The target was the addiction module antitoxin from Epsilonproteobacteria.

Target sequence: MTYKVSLIEESKKDIKNLIKKYPLIKKDILTLIDSLEIEPISIGIHLGKNIYKIRIKNSSNKKGKSGGFRVIYYVITEYFEVLILKIYSKSYIDSMSDEDILKILEKALEE

Starting nanobody (VHH), numbered sequentially along the chain: QVQLVESGGGLVQPGRSLRLSCAASGYTLRNRVVAWYRQAPGKQRELVASILIEELISYADSVKGRFTISRDNGKNTVYLQMNSLKPEDTAVYYCNVRGSDYWGQGTQVTVSS

The structures and binding effects described here, however plausible, were predicted rather than measured.

## Variant 1: Glu55→Asp

Here Glu55→Asp sharply lowered predicted binding. Glu55, in the binder's CDR2, had rested against Lys16 and Ile19 on a target helix, and with aspartate the binder could no longer be placed reliably. Aspartate keeps the charge but is a methylene shorter, so reach probably mattered. The starting design remained the parent sequence.

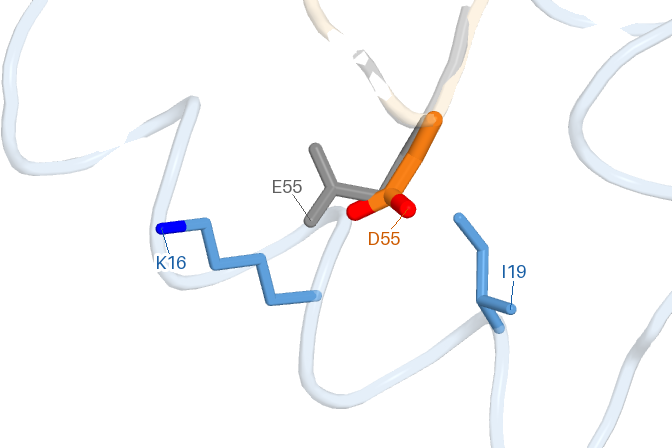
Glu55→Asp beside target Lys16 and Ile19, with the old side chain in gray, the new one in orange and target residues in blue. In every panel, a dashed line is a polar contact in that particular model; some don't hold up in repeat predictions, and the text doesn't count them.

## Variant 2: Ile57→Leu

Ile57→Leu left the binder's predicted hold on the target tighter than that of the parent sequence. Isoleucine at this CDR2 position had grazed target Lys26 and Leu30, whereas leucine grazed only Leu30, so the contacts did not explain the gain. The replacement was carried forward.

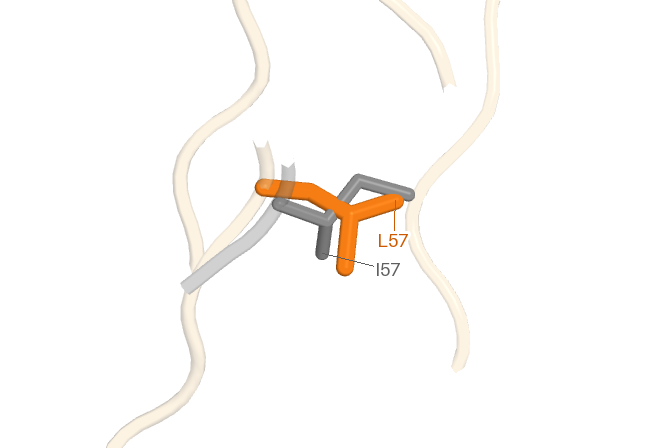
Ile57→Leu, with no target residue near enough to be drawn.

## Variant 3: Ile53→Leu

The Ile53→Leu variant was predicted to have much lower affinity. Ile53, in CDR2, had lain against target Leu7 and Lys12, where a strand leads into a helix, and the leucine variant had no dependable binding mode. The two side chains are equal in size but branch at different carbons, which suggested a site sensitive to shape. Ile53 was kept.

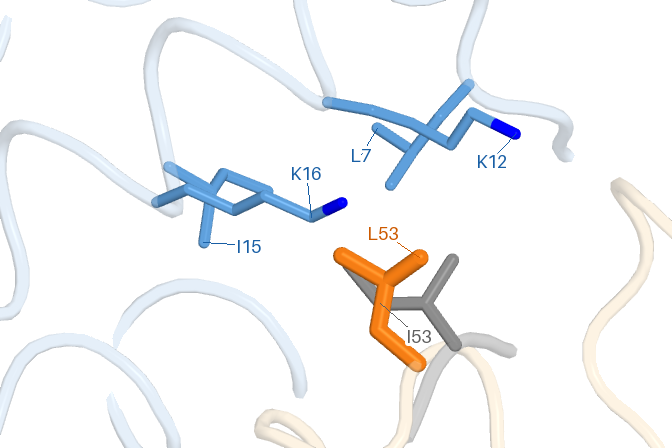
Ile53→Leu with target Leu7, Lys12, Ile15 and Lys16.

## Variant 4: Asn31→Gly, Val33→Leu and Leu56→Ile

With Asn31→Gly and Val33→Leu in CDR1 and Leu56→Ile in CDR2, the modelled complex was far less tight than that of the parent sequence. Gly31 kept the main-chain hydrogen bond with target Leu7 but lost asparagine's packing against that residue and its hydrogen bond to target Lys12. Leu33 settled against target Leu30, whereas valine had only skimmed the surface. Ile56 still met target Ile15, Lys26 and Leu30, but no longer Ile29.

The binder also shifted, and its Ile53 came away from target Leu7. The losses presumably outweighed the new packing, though no single replacement could be blamed. None was retained.

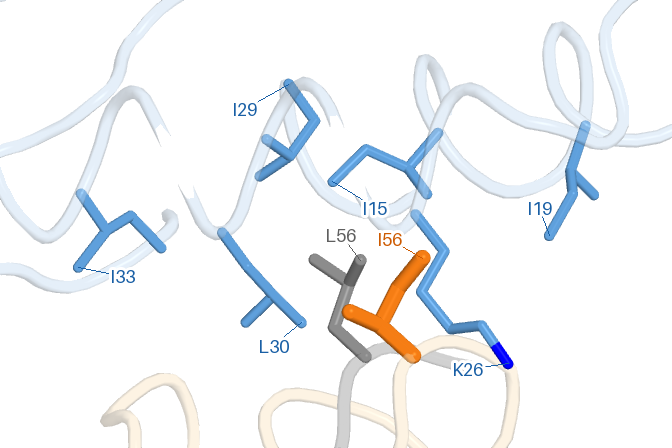
Leu56→Ile among target Ile15, Ile19, Lys26, Ile29, Leu30 and Ile33.

## Variant 5: Ile53→Gln, Leu56→Met and Val97→Tyr

With Ile53→Gln, Leu56→Met and Val97→Tyr introduced, computed affinity fell steeply. In the parent sequence, Ile53 had leaned on target Leu7 and Lys12, Leu56 had nestled among target Ile15, Lys26, Ile29 and Leu30, and Val97 in CDR3 had just reached target Lys4. The variant gave no trustworthy complex. A polar amide at the largely nonpolar contact of Ile53 was a plausible cause, but its effect was not isolated, and all three replacements were dropped.

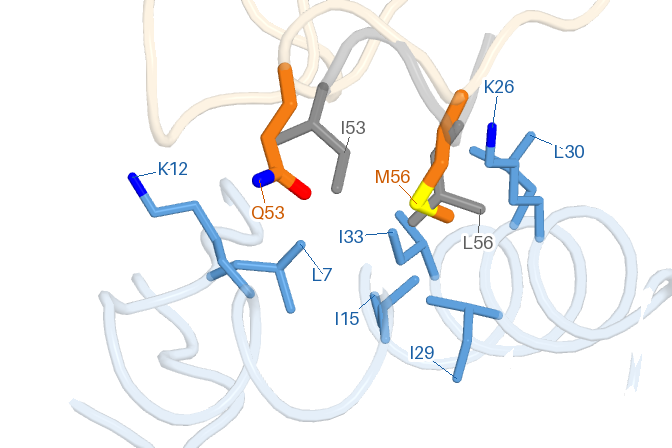
Leu56→Met and Ile53→Gln with target Leu7, Lys12, Ile15, Lys26, Ile29, Leu30 and Ile33.

## Variant 6: Asn31→Gly, Arg32→Lys and Gly99→Phe

Predicted binding deteriorated greatly with Asn31→Gly, Arg32→Lys and Gly99→Phe, and the binder sat on the target in a different way. In CDR1, Asn31 had hydrogen-bonded to target Leu7 and Lys12, and Arg32 had formed a salt bridge with target Glu81. Now Gly31 merely brushed target Ile8 and Leu83, and Lys32 found no lasting partner. In CDR3, the backbone hydrogen bond from Gly99 to target Thr2 gave way to Phe99 lying against target Glu9. Disturbing several polar anchors together may have removed what oriented the binder. The parent sequence was unchanged.

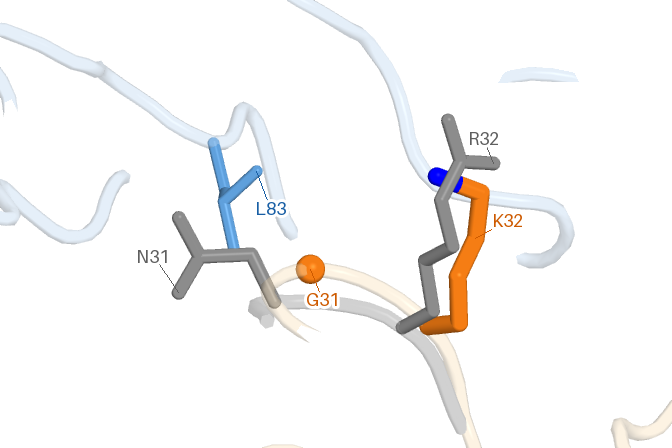
Asn31→Gly and Arg32→Lys near target Leu83, with the old binder laid onto the new pose.

## Variant 7: Asn31→Asp

Here Asn31→Asp lowered predicted binding by a wide margin. Aspartate turned the hydrogen bond to target Lys12 into a salt bridge, but it lost the packing and main-chain hydrogen bond with target Leu7 and brought a negative charge close to target Glu9. A neutral amide probably suited this spot better because it could engage the lysine without repelling the glutamate. Asn31 stayed.

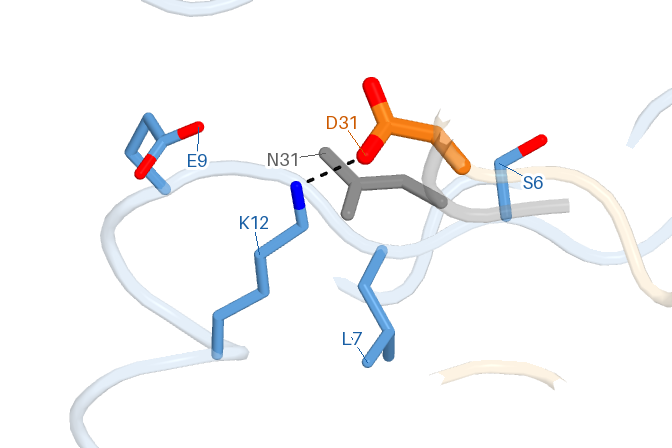
Asn31→Asp with target Ser6, Leu7, Glu9 and Lys12.

## Variant 8: Val33→Phe

Val33→Phe tightened the binder's modelled grip on the target. The small CDR1 valine had made only glancing contact with target Val5, Ile33 and Glu37, whereas phenylalanine packed against Leu30 and Ile33 on a target helix. The ring probably covered hydrophobic surface that valine could not reach. The gain came even though binder Asn31 lost its packing and main-chain hydrogen bond with target Leu7. Phe33 joined Leu57 in the parent sequence.

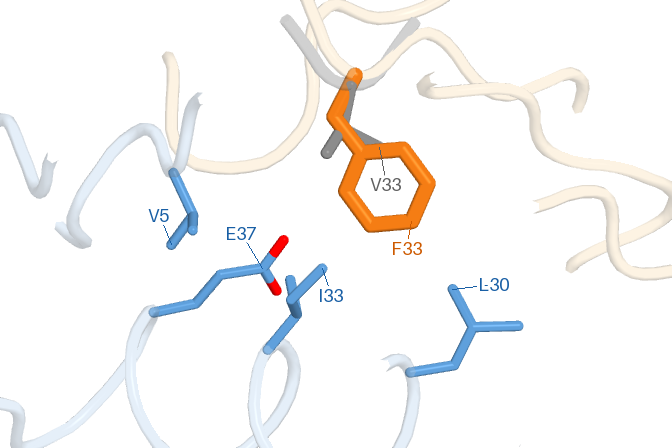
Val33→Phe with target Val5, Leu30, Ile33 and Glu37.

## Variant 9: Ser58→Ala

The Ser58→Ala variant was predicted to have about the same affinity as the parent sequence. Serine and alanine alike made only light contact with target Leu30, so the hydroxyl at this CDR2 position seemed to contribute little. The replacement was not adopted at this step.

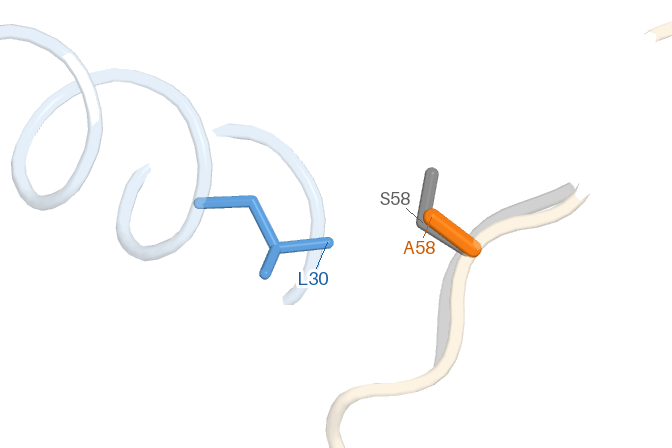
Ser58→Ala beside target Leu30.

## Variant 10: Val34→Met

The computed complex of the Val34→Met variant was about as tight as that of the parent sequence. Neither side chain at this CDR1 position engaged the target consistently, which probably explained the tolerance. A hydrogen bond from binder Arg32 to target Ser6 disappeared at no evident cost. Val34 was kept.

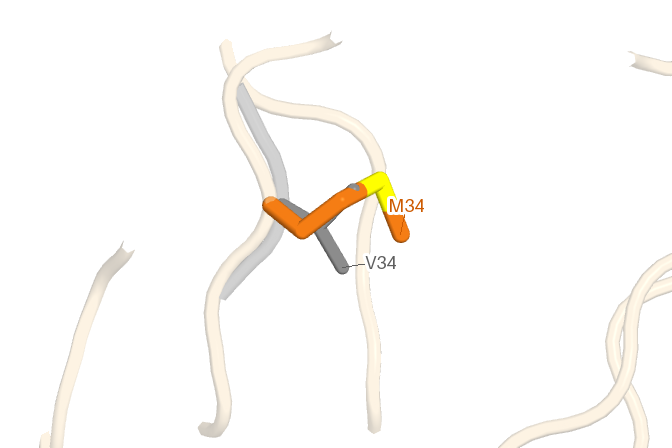
Val34→Met, with no target residue close enough to be shown.

## Variant 11: Leu57→Phe, Gly99→Leu and Asp101→Glu

Once Leu57→Phe, Gly99→Leu and Asp101→Glu were introduced, expected affinity dropped heavily, and no reliable complex emerged. Leu57 had only skimmed target Lys26 and Leu30, as had Asp101 in CDR3 with target Met1, while Gly99 had made a backbone hydrogen bond to target Thr2. That made the loss of glycine the natural suspect, although this variant alone could not establish it. The set was discarded.

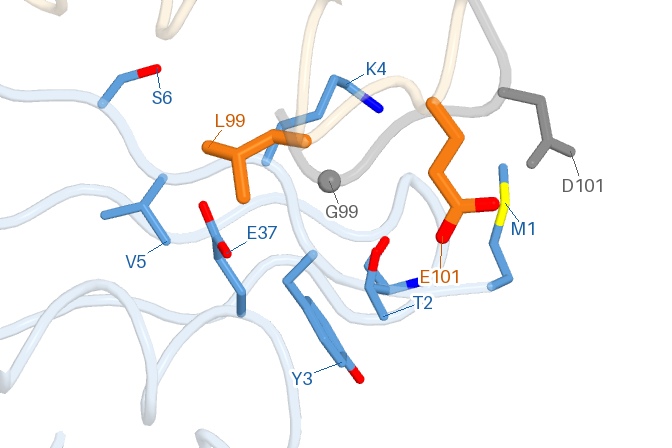
Gly99→Leu and Asp101→Glu with target Met1 through Ser6 and Glu37, the variant laid onto the earlier design's pose.

## Variant 12: Phe33→Ile, Ile53→Leu and Leu57→Ile

Predicted binding worsened severely with Phe33→Ile, Ile53→Leu and Leu57→Ile, and the binder's position became uncertain. Phe33 had covered target Leu30 and Ile33, Ile53 had fitted against target Leu7, Lys12 and Ile15, and Leu57 had grazed target Lys26 and Leu30. Ile53→Leu had already been damaging alone and might have sufficed here, though removing the aromatic ring could have added to the loss. Nothing was carried forward.

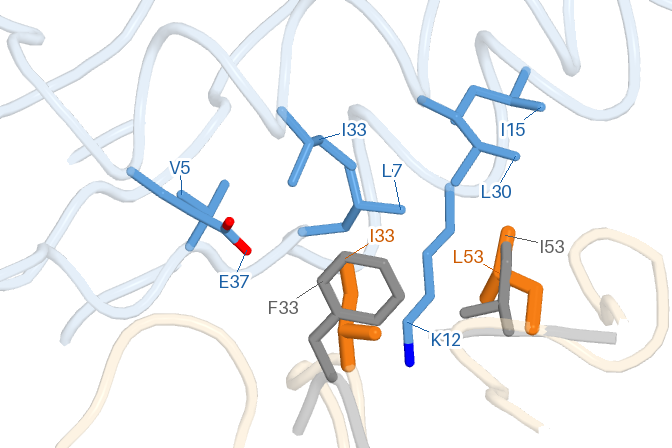
Ile53→Leu and Phe33→Ile with target Val5, Leu7, Lys12, Ile15, Leu30, Ile33 and Glu37.

## Variant 13: Asn31→His

Here Asn31→His greatly reduced computed binding. Histidine preserved the hydrogen bond to target Lys12, but over in CDR3, binder Ser100 stopped packing against target Lys4. The bulkier ring may have altered how the loops sat along the target strand, although the contacts accounted poorly for so large a drop. The parent sequence kept Asn31.

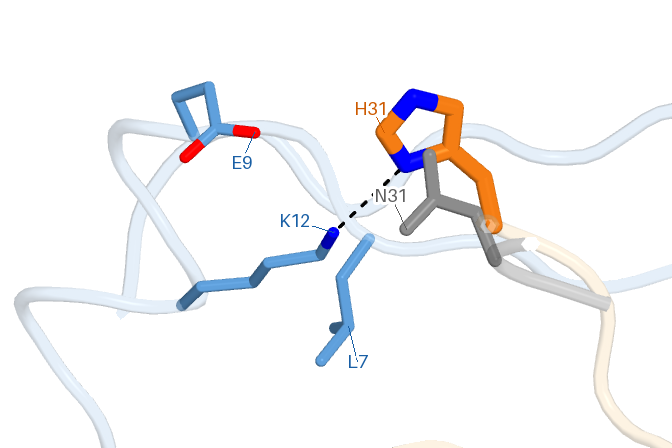
Asn31→His with target Leu7, Glu9 and Lys12.

## Variant 14: Phe33→Glu

Phe33→Glu left the binder's predicted hold much looser, with no well-defined placement on the target. It exchanged the ring lying on target Leu30 and Ile33 for a carboxylate, which is costly to bury against hydrocarbon and might also have been repelled by nearby target Glu37. This supported the inference that the site favored a large nonpolar group, and Phe33 remained.

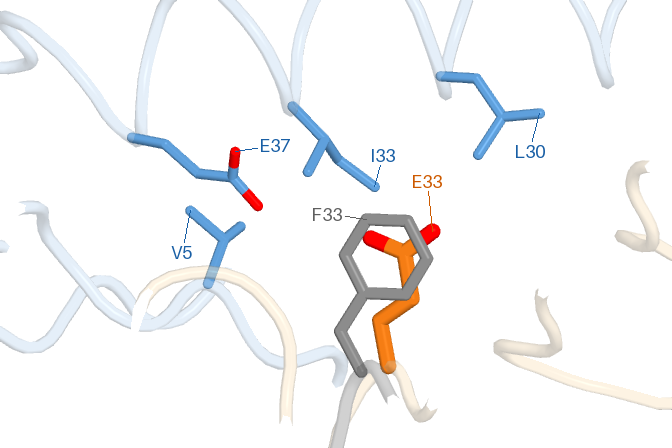
Phe33→Glu with target Val5, Leu30, Ile33 and Glu37.

## Variant 15: Leu52→Ile, Glu55→Gln and Ser58→Phe

The combination of Leu52→Ile, Glu55→Gln and Ser58→Phe, all in CDR2, was predicted to weaken affinity strongly. Leu52 had rested on target Leu7, but Ile52 lay against target Leu30 and Ile33 instead. Gln55 kept the contact with target Lys16, while Phe58 lost even serine's faint touch on target Leu30.

Elsewhere, binder Phe33 gained packing against target Val5, Ser6 and Leu7, and binder Ile53 parted from Leu7. The hydrophobic contacts had apparently rearranged into a poorer fit, which could not be assigned to any one replacement. The parent sequence stood.

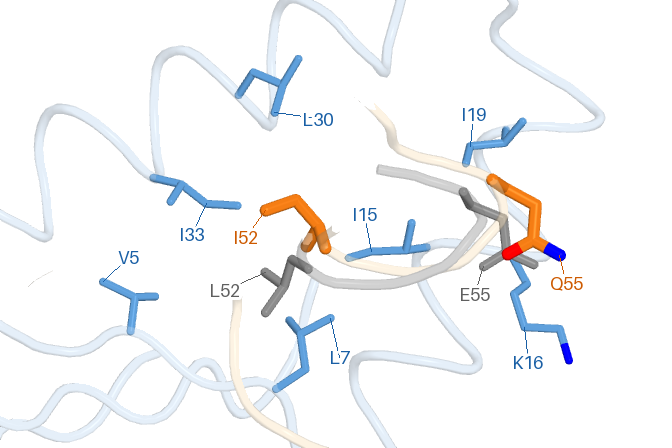
Glu55→Gln and Leu52→Ile with target Val5, Leu7, Ile15, Lys16, Ile19, Leu30 and Ile33.

## Variant 16: Gly99→Leu

The Gly99→Leu variant was modelled to bind far less tightly than the parent sequence. Gly99 had hydrogen-bonded through its backbone to target Thr2, and with leucine there was no credible bound arrangement. Glycine may have allowed a close approach or a backbone conformation unavailable to larger residues. This replacement alone was thus enough to produce the kind of loss seen in variant 11, and it was rejected.

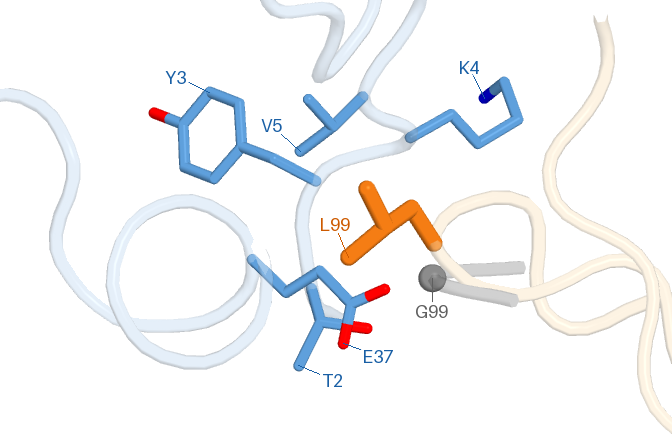
Gly99→Leu with target Thr2, Tyr3, Lys4, Val5 and Glu37, the variant laid onto the earlier design's pose.

## Variant 17: Arg30→Ser, Leu57→Ile and Ser58→Ala

With Arg30→Ser, Leu57→Ile and Ser58→Ala introduced, predicted affinity rose. Binder position 30, in CDR1, had no persistent target contact before or after, and Ala58 brushed target Leu30 as serine had. Ile57 made a backbone hydrogen bond to target Lys26, which leucine had only grazed, while binder Arg32 lost its hydrogen bond to target Ser6.

The new bond may have helped, but isoleucine had fared worse than leucine in variant 2, so any advantage probably depended on the surrounding sequence. Ser58→Ala had been neutral alone, and Arg30→Ser was never isolated. The credit therefore belonged to the set, and all three entered the parent sequence.

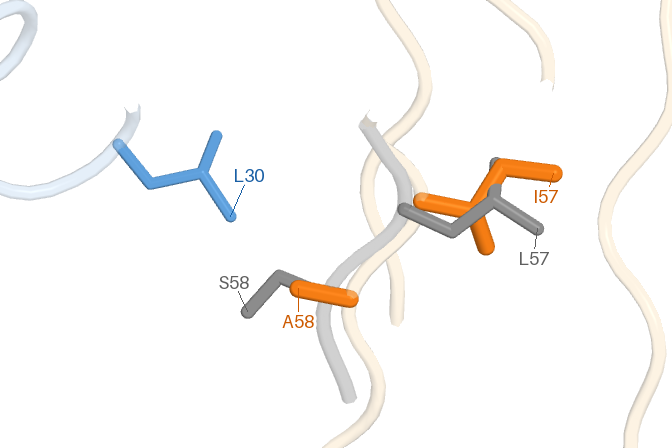
Leu57→Ile and Ser58→Ala beside target Leu30.

## Variant 18: Arg32→Val

Computed binding declined sharply with Arg32→Val. The salt bridge to target Glu81 vanished, and the short, uncharged valine only just reached target Val5 and Ser6. Binder Tyr27 gained a hydrogen bond to target Lys4, and binder Val97 packed against the same lysine, but these apparently did not make up for the lost charge pair. Arg32 was retained.

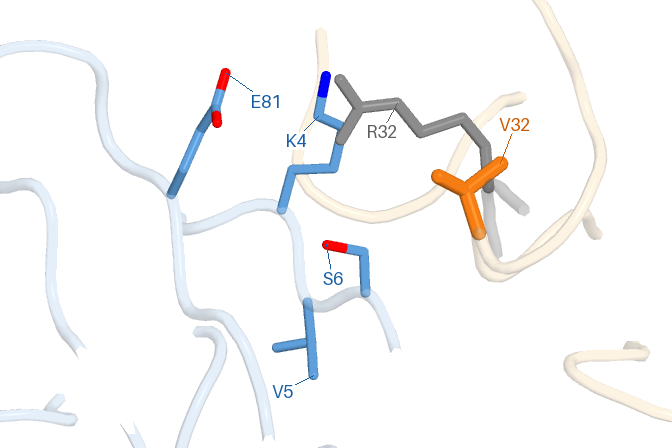
Arg32→Val with target Lys4, Val5, Ser6 and Glu81.

## Variant 19: Leu52→Ile

Here Leu52→Ile lowered predicted binding substantially. Isoleucine still lay against target Leu7, as leucine had, but binder Phe33 lost its packing against target Leu30. Branching closer to the backbone may have disturbed the seating of that ring, an idea consistent with its altered contacts in variant 15. Leu52 stayed.

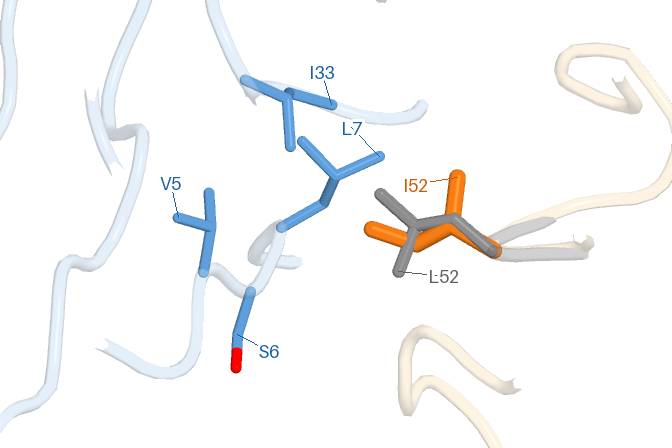
Leu52→Ile with target Val5, Ser6, Leu7 and Ile33.

## What the predictions favored

The best design overall was variant 17, predicted to bind far better than the starting nanobody and modelled with a confident interface. It differed from the start by Arg30→Ser, Val33→Phe and Ser58→Ala, position 57 having returned to isoleucine.

Final sequence: QVQLVESGGGLVQPGRSLRLSCAASGYTLSNRFVAWYRQAPGKQRELVASILIEELIAYADSVKGRFTISRDNGKNTVYLQMNSLKPEDTAVYYCNVRGSDYWGQGTQVTVSS

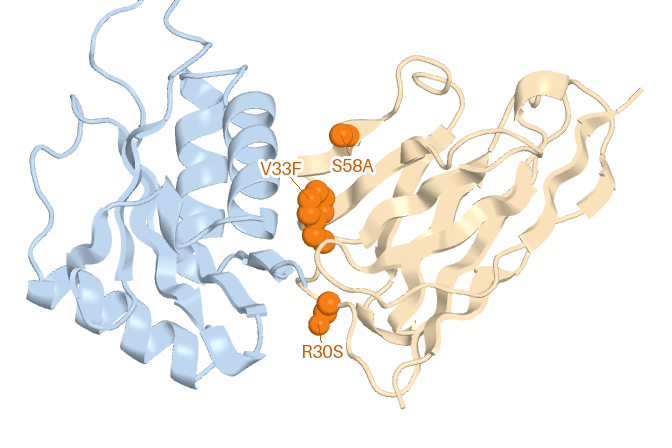
The whole final complex, with the target in pale blue, the binder in pale orange and the side chains that differ from the start as orange spheres.

The predictions favored a closely fitted hydrophobic center. Phenylalanine at binder position 33 covered target Leu30 and Ile33, and was the only lasting replacement shown to help by itself. In CDR2, Leu52 rested on target Leu7, Ile53 on target Leu7, Lys12 and Ile15, and Leu56 on target Lys26, Ile29 and Leu30. Even swapping leucine and isoleucine was costly at positions 52 and 53. The case for leucine at 56 was less direct, since it was only replaced in combinations.

Around that center, the models preferred a small neutral amide at binder position 31 for target Lys12, arginine at 32 for target Glu81, the length of glutamate at 55 for target Lys16 and Ile19, and glycine at 99 beside target Thr2. Binder Arg98 formed salt bridges with target Asp34 and Glu37, and binder Ser100 lay against target Lys4, though neither was varied.

The changes to avoid, by these predictions, were negative charge at binder positions 31 or 33, extra bulk at 31 or 99, a shorter side chain at 32 or 55, and altered branching at 52 or 53. The room for variation lay at binder positions 30, 34, 57 and 58, whose side chains touched the target lightly or not at all.